The target is vacuolar protein-sorting-associated protein 24 from Saccharomyces cerevisiae.

Target sequence: MDYIKKAIWGPDPKEQQRRIRSVLRKNGRNIEKSLRELTVLQNKTQQLIKKSAKKNDVRTVRLYAKELYQINKQYDRMYTSRAQLDSVRMKIDEAIRMNTLSNQMADSAGLMREVNSLVRLPQLRNTMIELEKELMKSGIISEMVDDTMESVGDVGEEMDEAVDEEVNKIVEQYTNEKFKNVDQVPTVELAANEEEQEIPDEKVDEEADRMVNEMRERLRALQN

Starting minibinder sequence: SRLAKRFLRKFYRALKADGYSDDDVLDAVEEAIRYFSSTEYRREGAELADIEVEMDDDELLAFMRA

Predicted structure:
Amino acid sequence: MDYIKKAIWGPDPKEQQRRIRSVLRKNGRNIEKSLRELTVLQNKTQQLIKKSAKKNDVRTVRLYAKELYQINKQYDRMYTSRAQLDSVRMKIDEAIRMNTLSNQMADSAGLMREVNSLVRLPQLRNTMIELEKELMKSGIISEMVDDTMESVGDVGEEMDEAVDEEVNKIVEQYTNEKFKNVDQVPTVELAANEEEQEIPDEKVDEEADRMVNEMRERLRALQN
Amino acid sequence: SRLAKRFLRKFYRALKADGYSDDDVLDAVEEAIRYFSSTEYRREGAELADIEVEMDDDELLAFMRA
């Protein structure tokens, strides 16, 4: 069994590594897209809370606070997933180095658990399954199996009390009048007053060259 | 903005001249987005992120080569 998987007939190891890195970038992009979409939803929901609070519409404030709580939970899950993907990336890089040196794989079981946990996120499922397939083709992981059943006893999630507590905190933030930044400086007029002059093409090139040189120095520093 | 797009194209050329592979350039773009988000170029960093999310690897490379 392992003999056939170790004798992978891919085009060559560099092509396999390129596909793995490409899929990792795709997963990273999906996480970043989800985080930005959730940030937009957070901002919209906060504005609706502020409007309802100004009208003293407590019921509507509470409904939007429940929505904000769910959005915040999703944001936290996706934010944690970014760190988990970075961990997966580092373990894959180590496994590739070890395989190139003909050493044994370092921690295949741990990598499998992290990959499996990310597959369960709907936003990442398809791209993480693609990563799993590429890792099996390259021999970095052996076989994807449900090594156990999921916890079979946990169906009822009684979170109502914890949810109510967090929702009440959100409601208190917006109804205690400590939070009256909504009618702060009219930044819209300042932004409209800033009809930004387009940067001349010569200055755009100079500034782009500065950004490029700064990144080249940063990339060199990261190699150490 | 024109700055972010100009950066990408100059960055590609500079890194290819330094011997980076296309995959290394793609990874470097992701690092640039993370780095610039905490600098005076955070507006450009956000625009780079928007460009990267809308394109796959092949599309982004084609954009940078143009």
């Amino acid at each position: 069994m392992d003999y056939i998987k170790k004798a992978i007939w891919g085009p060559d190891p560099k092509e396999q590594q390129r596909r793995i890195r490409s899929v990792l970038r795709k997963n990273g992009r999906n996480i970043e897209k989800s985080l930005r979409e959730l940030t937009v939803l957070q901002n919209k929901t906060q504005q609706l809370i502020k409007k309802s609070a100004k009208k003293n519409d407590v019921r509507t404030v509470r409904l939007y606070a429940k929505e904000l709580y769910q959005i915040n939970k999703q944001y936290d899950r996706m934010y944690t997933s970014r760190a988990q993907l970075d961990s997966v990336r580092m373990k894959i890089d180590e496994a590739i180095r070890m395989n190139t040196l003909s050493n044994q794989m370092a921690d295949s079981a741990g990598l499998m658990r992290e990959v499996n946990s990310l597959v369960r996120l709907p936003q990442l499922r398809n791209t993480m399954i693609e990563l799993e397939k590429e890792l099996m083709k390259s021999g970095i992981i052996s076989e994807m199996v449900d090594d156990t059943m999921e916890s079979v006893g946990d169906v009822g999630e009684e979170m109502d009390e914890a949810v109510d507590e967090e929702v009440n905190k959100i409601v208190e933030q917006y109804t205690n009048e400590k939070f009256k930044n909504v009618d702060q400086v009219p930044t819209v007029e300042l932004a409209a007053n800033e009809e930004e002059q387009e940067i001349p093409d010569e200055k755009v090139d100079e500034e782009a060259d500065r950004m490029v040189n700064e990144m080249r120095e940063r990339l060199r520093a990261l190699q150490n | 903005s024109r700055l972010a797009k100009r950066f990408l194209r100059k960055f590609y050329r500079a890194l290819k001249a330094d011997g980076y592979s296309d995959d290394d350039v793609l990874d470097a773009v992701e690092e640039a987005i993370r780095y610039f988000s905490s600098t005076e170029y955070r507006r450009e960093g956000a625009e780079l992120a928007d460009i990267e999310v809308e394109m796959d690897d092949d599309e982004l490379l084609a954009f940078m080569r143009a």

All structures and binding effects described here come from computed models of the complex, and none is measured.

Round 1 introduces p.Asp24Glu into the starting binder, the first parent, and the predicted verdict for binding is no appreciable change. Asp24, in binder helix 2, forms a salt bridge with target Arg21. Glutamate has the same charge on a longer side chain but finds no steady partner, and binder Asp27 also loses its bridge to that arginine. Pairing with target Arg21 therefore seems dispensable. The parent stays.

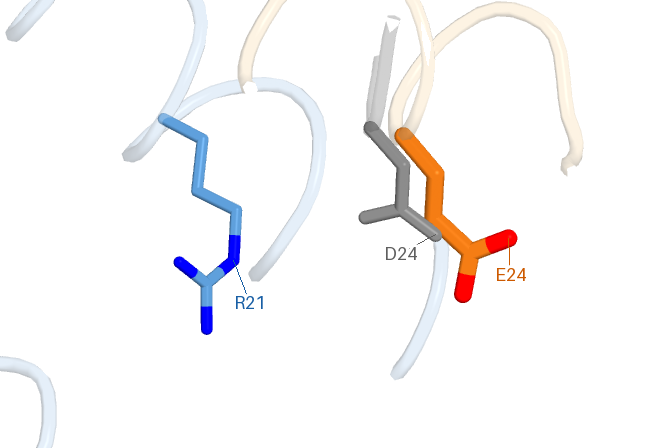
The p.Asp24Glu site with target Arg21, showing the old side chain in gray, the new one in orange and the target in blue. Dashes in these pictures mark polar contacts in a single prediction; some don't hold up in repeat predictions, and the text doesn't count them.

Round 2 logs p.Leu60Gln as likely on par with the parent in modelled binding. Leu60, in binder helix 4, has no steady contact with the target, and the polar glutamine only grazes target Arg29. Elsewhere, binder Asp18 and Arg43 gain salt bridges while binder Asp57 loses its bridge to target Arg29, shifts that may offset one another. The mutation is not kept.

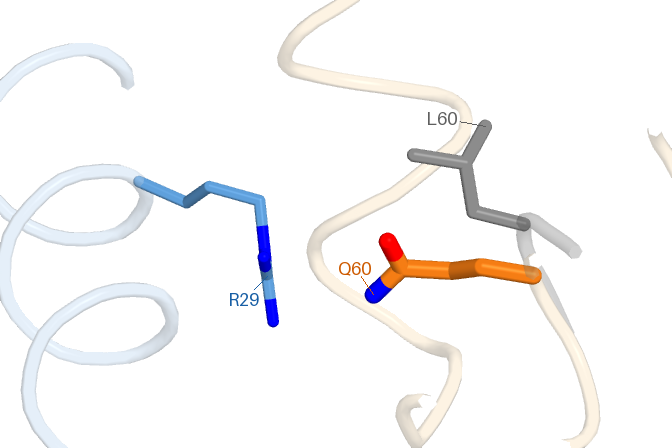
The p.Leu60Gln site with target Arg29.

In round 3 the change is p.Asp27Thr, and the predicted hold on the target is neither tighter nor looser. Asp27, in binder helix 2, forms salt bridges with target Arg21 and Arg25. The neutral threonine offers only a hydrogen bond to Arg25, and binder Asp24 loses its bridge to target Arg21. An uncharged polar contact appears to be enough here. The parent is retained.

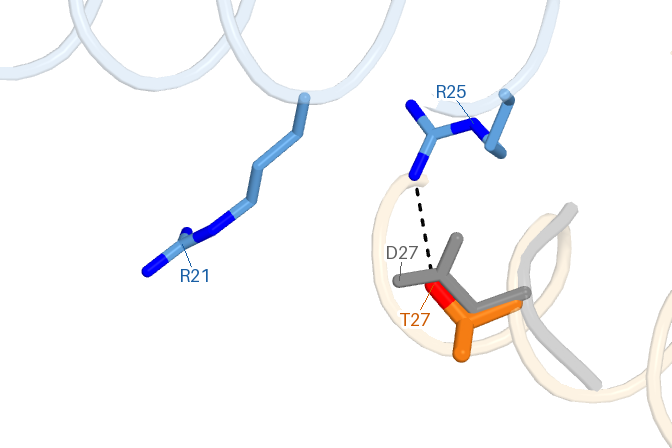
The p.Asp27Thr site with target Arg21 and Arg25.

In round 4, p.Asp23Tyr is predicted to leave binding about the same. Asp23, in binder helix 2, rests against target Arg18 and engages target Arg25 through a salt bridge and a backbone hydrogen bond. Tyrosine keeps only the Arg18 contact. New salt bridges from binder Glu40 and Glu54 to target Arg210 and Arg36, respectively, may make up the difference. The mutation is set aside.

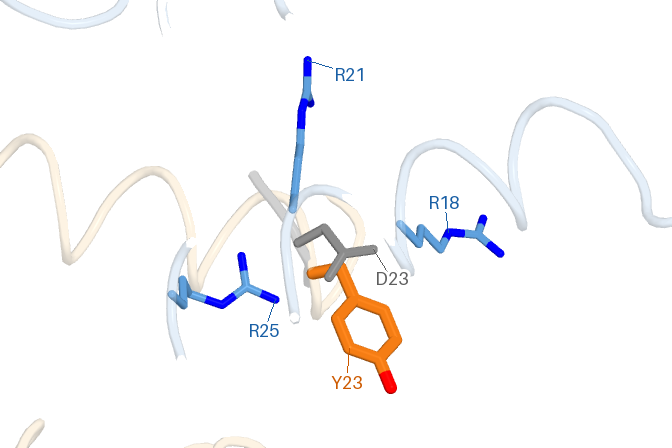
The p.Asp23Tyr site with target Arg18, Arg21 and Arg25.

Round 5 introduces p.Met55Trp, and the predicted verdict for binding is impairment. Met55, in the loop between binder helices 3 and 4, lightly brushes target Arg29, whereas tryptophan makes no lasting contact. Target Arg25 also loses its salt bridge with binder Asp23 and its packing with binder Leu26. The bulky ring may unsettle the way the binder sits on these arginines while contributing nothing itself. The parent keeps methionine.

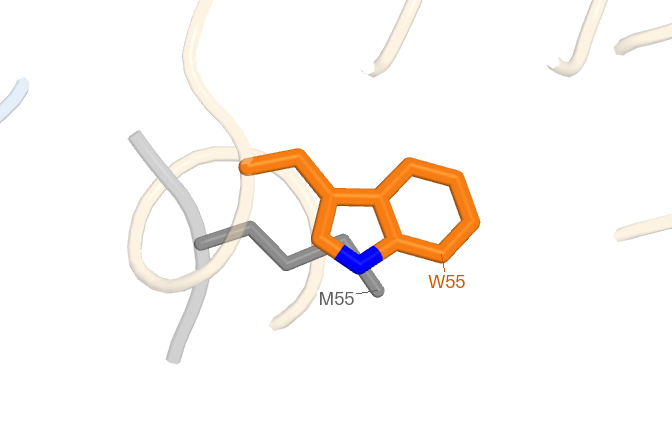
The p.Met55Trp site, with no target residue near enough to be drawn.

Round 6 logs p.Glu52Tyr as likely far tighter than the parent in modelled binding. Glu52, in binder helix 3, lies against target Arg29 and forms a salt bridge with it. Tyrosine gives up the charge pairing but keeps the packing, and the backbones of binder Tyr52 and Met55 now both hydrogen-bond to that arginine. Binder Val53 also gains contact with target Glu32.

An aromatic ring offers a broad surface for the long side chain and flat guanidinium group of an arginine. It plausibly seats target Arg29 where the binder backbone can reach it. This variant becomes the parent.

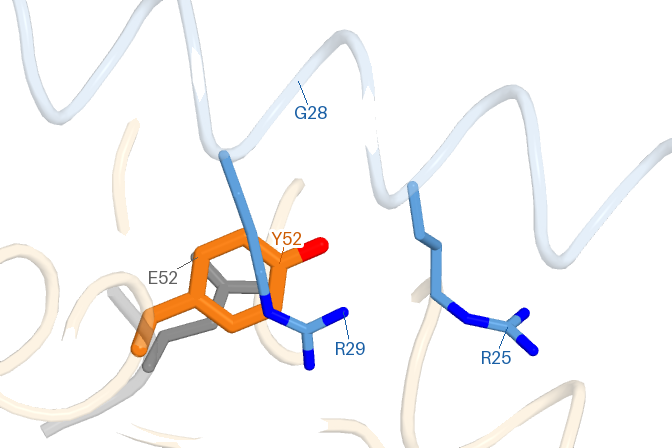
The p.Glu52Tyr site with target Arg25, Gly28 and Arg29.

In round 7 the change is p.Phe11Val, and the predicted hold on the target is slightly tighter. Phe11, in binder helix 1, touches target Val212, Met215 and Leu219, a hydrophobic stripe along one helix face. The smaller valine reaches only Val212, and binder Tyr35 loses contact with target Met215. These losses do not explain the gain, although relief of crowding is possible. The mutation joins p.Glu52Tyr in the parent.

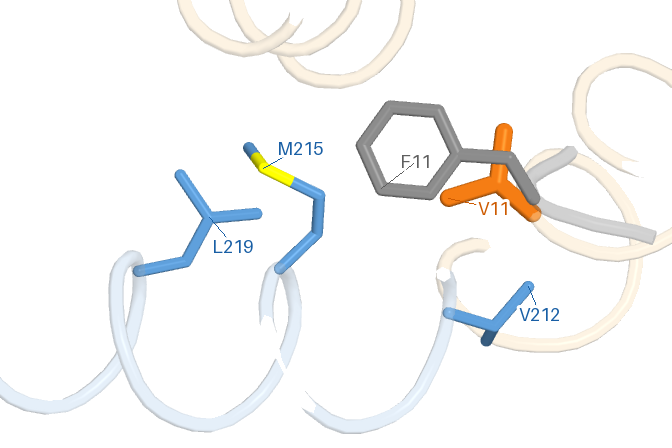
The p.Phe11Val site with target Val212, Met215 and Leu219.

In round 8, p.Asp57Glu is predicted to weaken binding greatly. Asp57, in binder helix 4, forms salt bridges with target Arg25 and Arg29, and glutamate keeps both, so the local contacts do not account for the drop. Farther away, binder Tyr20, Ala28 and Glu30 lose their respective contacts with target Gln223, Leu219 and Arg89. One reading is that keeping the same bridges with an extra methylene nudges the rest of the binder out of place. The parent keeps aspartate.

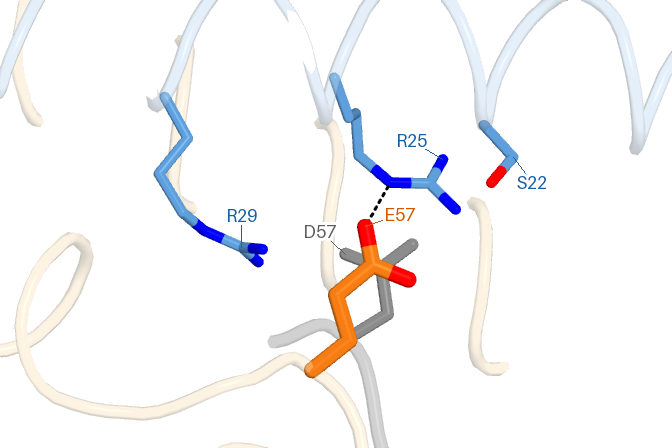
The p.Asp57Glu site with target Ser22, Arg25 and Arg29.

Round 9 introduces p.Arg43Pro, and the predicted verdict for binding is slight impairment. Arg43, early in binder helix 3, lies against target Glu194 and pairs with its charge. Proline makes no steady contact and lacks the backbone amide hydrogen used in helical bonding. Either the lost bridge or a stiffer local backbone could explain the small cost. The mutation is dropped.

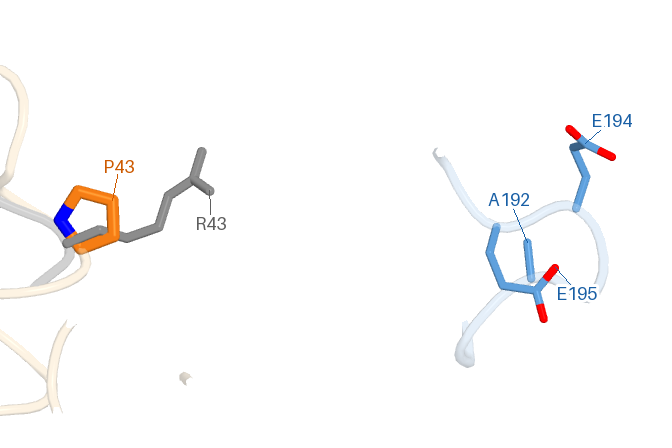
The p.Arg43Pro site with target Ala192, Glu194 and Glu195.

Round 10 logs p.Val53Ile as likely level with the parent in computed binding. Val53, in binder helix 3, nestles against target Glu32 and Lys33, and isoleucine does the same. Both are branched nonpolar residues suited to the carbon stems of these charged side chains, and the added carbon seems to offer little. The parent is unchanged.

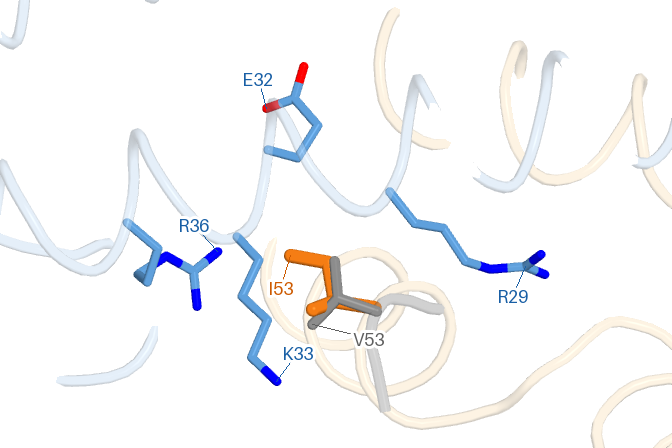
The p.Val53Ile site with target Arg29, Glu32, Lys33 and Arg36.

In round 11 the change is p.Tyr20Glu, and the expected hold on the target is much the same. Tyr20, in the loop after binder helix 1, touches target Leu219 and Gln223 and hydrogen-bonds to the latter. Glutamate loses all of this, while binder Arg43 gains hydrogen bonds to the target backbone at Ala191 and Glu194. The ring's contacts are perhaps minor, or compensated by these gains. The parent keeps tyrosine.

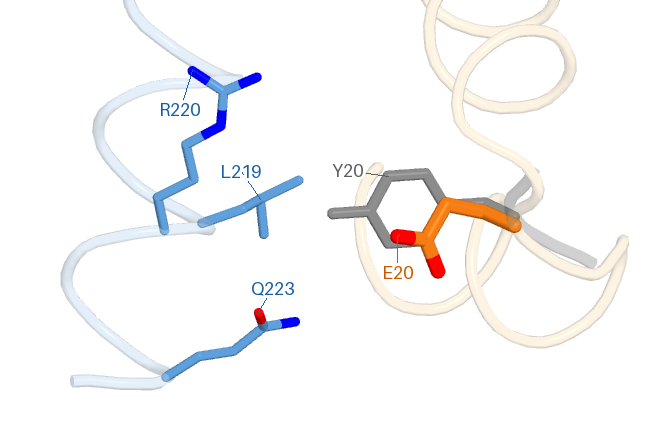
The p.Tyr20Glu site with target Leu219, Arg220 and Gln223.

In round 12, p.Arg6Leu is predicted to leave binding essentially unchanged. Arg6, in binder helix 1, lies across target Val204 and Ala208 and forms a salt bridge with target Asp205. Leucine preserves the nonpolar contacts without the bridge. This suggests that the arginine's carbon stem does much of its work, as ion pairs exposed to water often add little. The mutation is not carried forward.

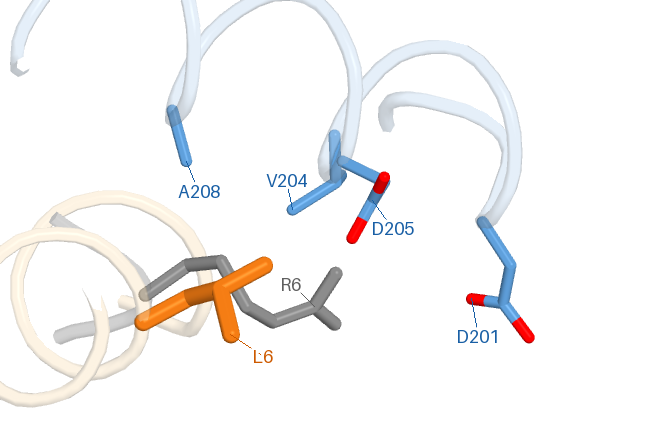
The p.Arg6Leu site with target Asp201, Val204, Asp205 and Ala208.

Round 13 introduces p.Ala46Phe, and the predicted verdict for binding is no real change. Ala46, in binder helix 3, hydrogen-bonds through its backbone to target Arg36. Phenylalanine instead leans on target Ala191 and Ala192. Their small methyl groups offer a ring limited surface, so the trade may be roughly even. The parent stays.

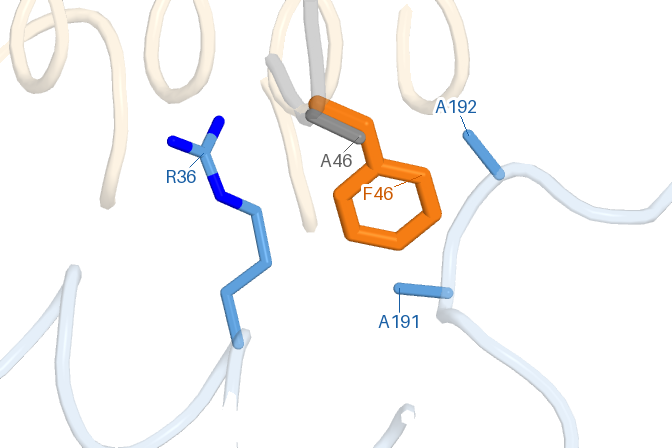
The p.Ala46Phe site with target Arg36, Ala191 and Ala192.

Round 14 logs p.Ala46Asp as likely on par with the parent in predicted binding. The backbone hydrogen bond to target Arg36 is again lost, and aspartate touches target Leu190 without forming a salt bridge to that arginine. With small, aromatic and acidic residues faring alike, binder position 46 appears permissive. Alanine is retained.

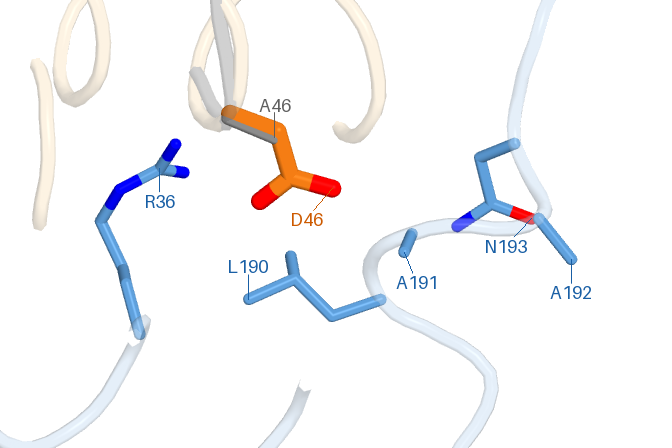
The p.Ala46Asp site with target Arg36, Leu190, Ala191, Ala192 and Asn193.

In round 15 the change is p.Glu54Gly, and the predicted hold on the target is slightly tighter. Neither residue makes a steady target contact from this position at the end of binder helix 3. Binder Arg2 loses a hydrogen bond to the backbone of target Ile199, so the contacts offer no explanation. Glycine often suits helix ends and might ease the turn into the following loop. The mutation is kept.

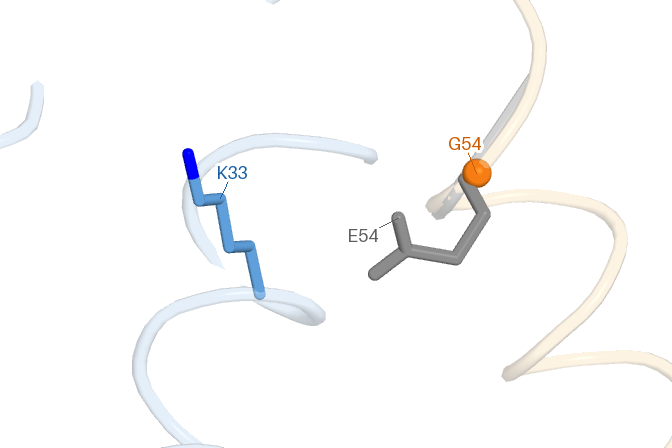
The p.Glu54Gly site with target Lys33.

The best design overall carries p.Phe11Val+p.Glu52Tyr+p.Glu54Gly and is predicted to bind far better than the starting binder, with a confidently modelled interface.

Final sequence: SRLAKRFLRKVYRALKADGYSDDDVLDAVEEAIRYFSSTEYRREGAELADIYVGMDDDELLAFMRA

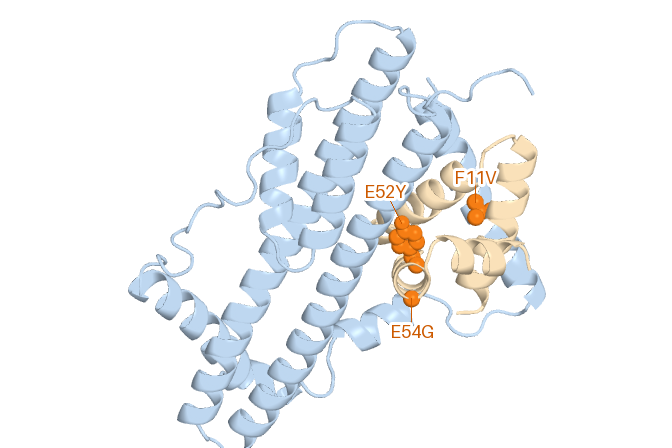
The whole final complex, with the target in pale blue, the binder in pale orange and the side chains changed by p.Phe11Val+p.Glu52Tyr+p.Glu54Gly as orange spheres.

The predictions favor a binder that covers both a basic patch and a hydrophobic stripe on this target. The largest effects arise at the basic patch, around target Arg25 and Arg29. There they favor tyrosine at binder position 52, with nearby backbone free to hydrogen-bond to target Arg29, and the short acidic side chain of aspartate at position 57. Valine or isoleucine serves at binder position 53, and glycine at 54 is slightly preferred to glutamate. Binder Asp23, Asp24 and Asp27 complement the patch, though each tolerates the single replacement tried.

The stripe, formed by target Ala208, Met211, Val212, Met215 and Leu219, is met by nonpolar binder residues including Leu3, Phe7, Val11, Leu15 and Phe36. Of these only position 11 is tested, and valine is slightly favored over phenylalanine. Alongside, binder Lys10, Asp18 and Glu31, also untested, pair with target Asp209, Arg216 and Arg218, respectively. Binder positions 6, 20, 46 and 60 appear to leave room for variation.

The models favor avoiding glutamate at binder position 57 above all, then tryptophan at 55 and, more mildly, proline at 43. Near target Arg29, they suggest choosing side chains for shape and reach, since matching charge alone does not ensure a good fit.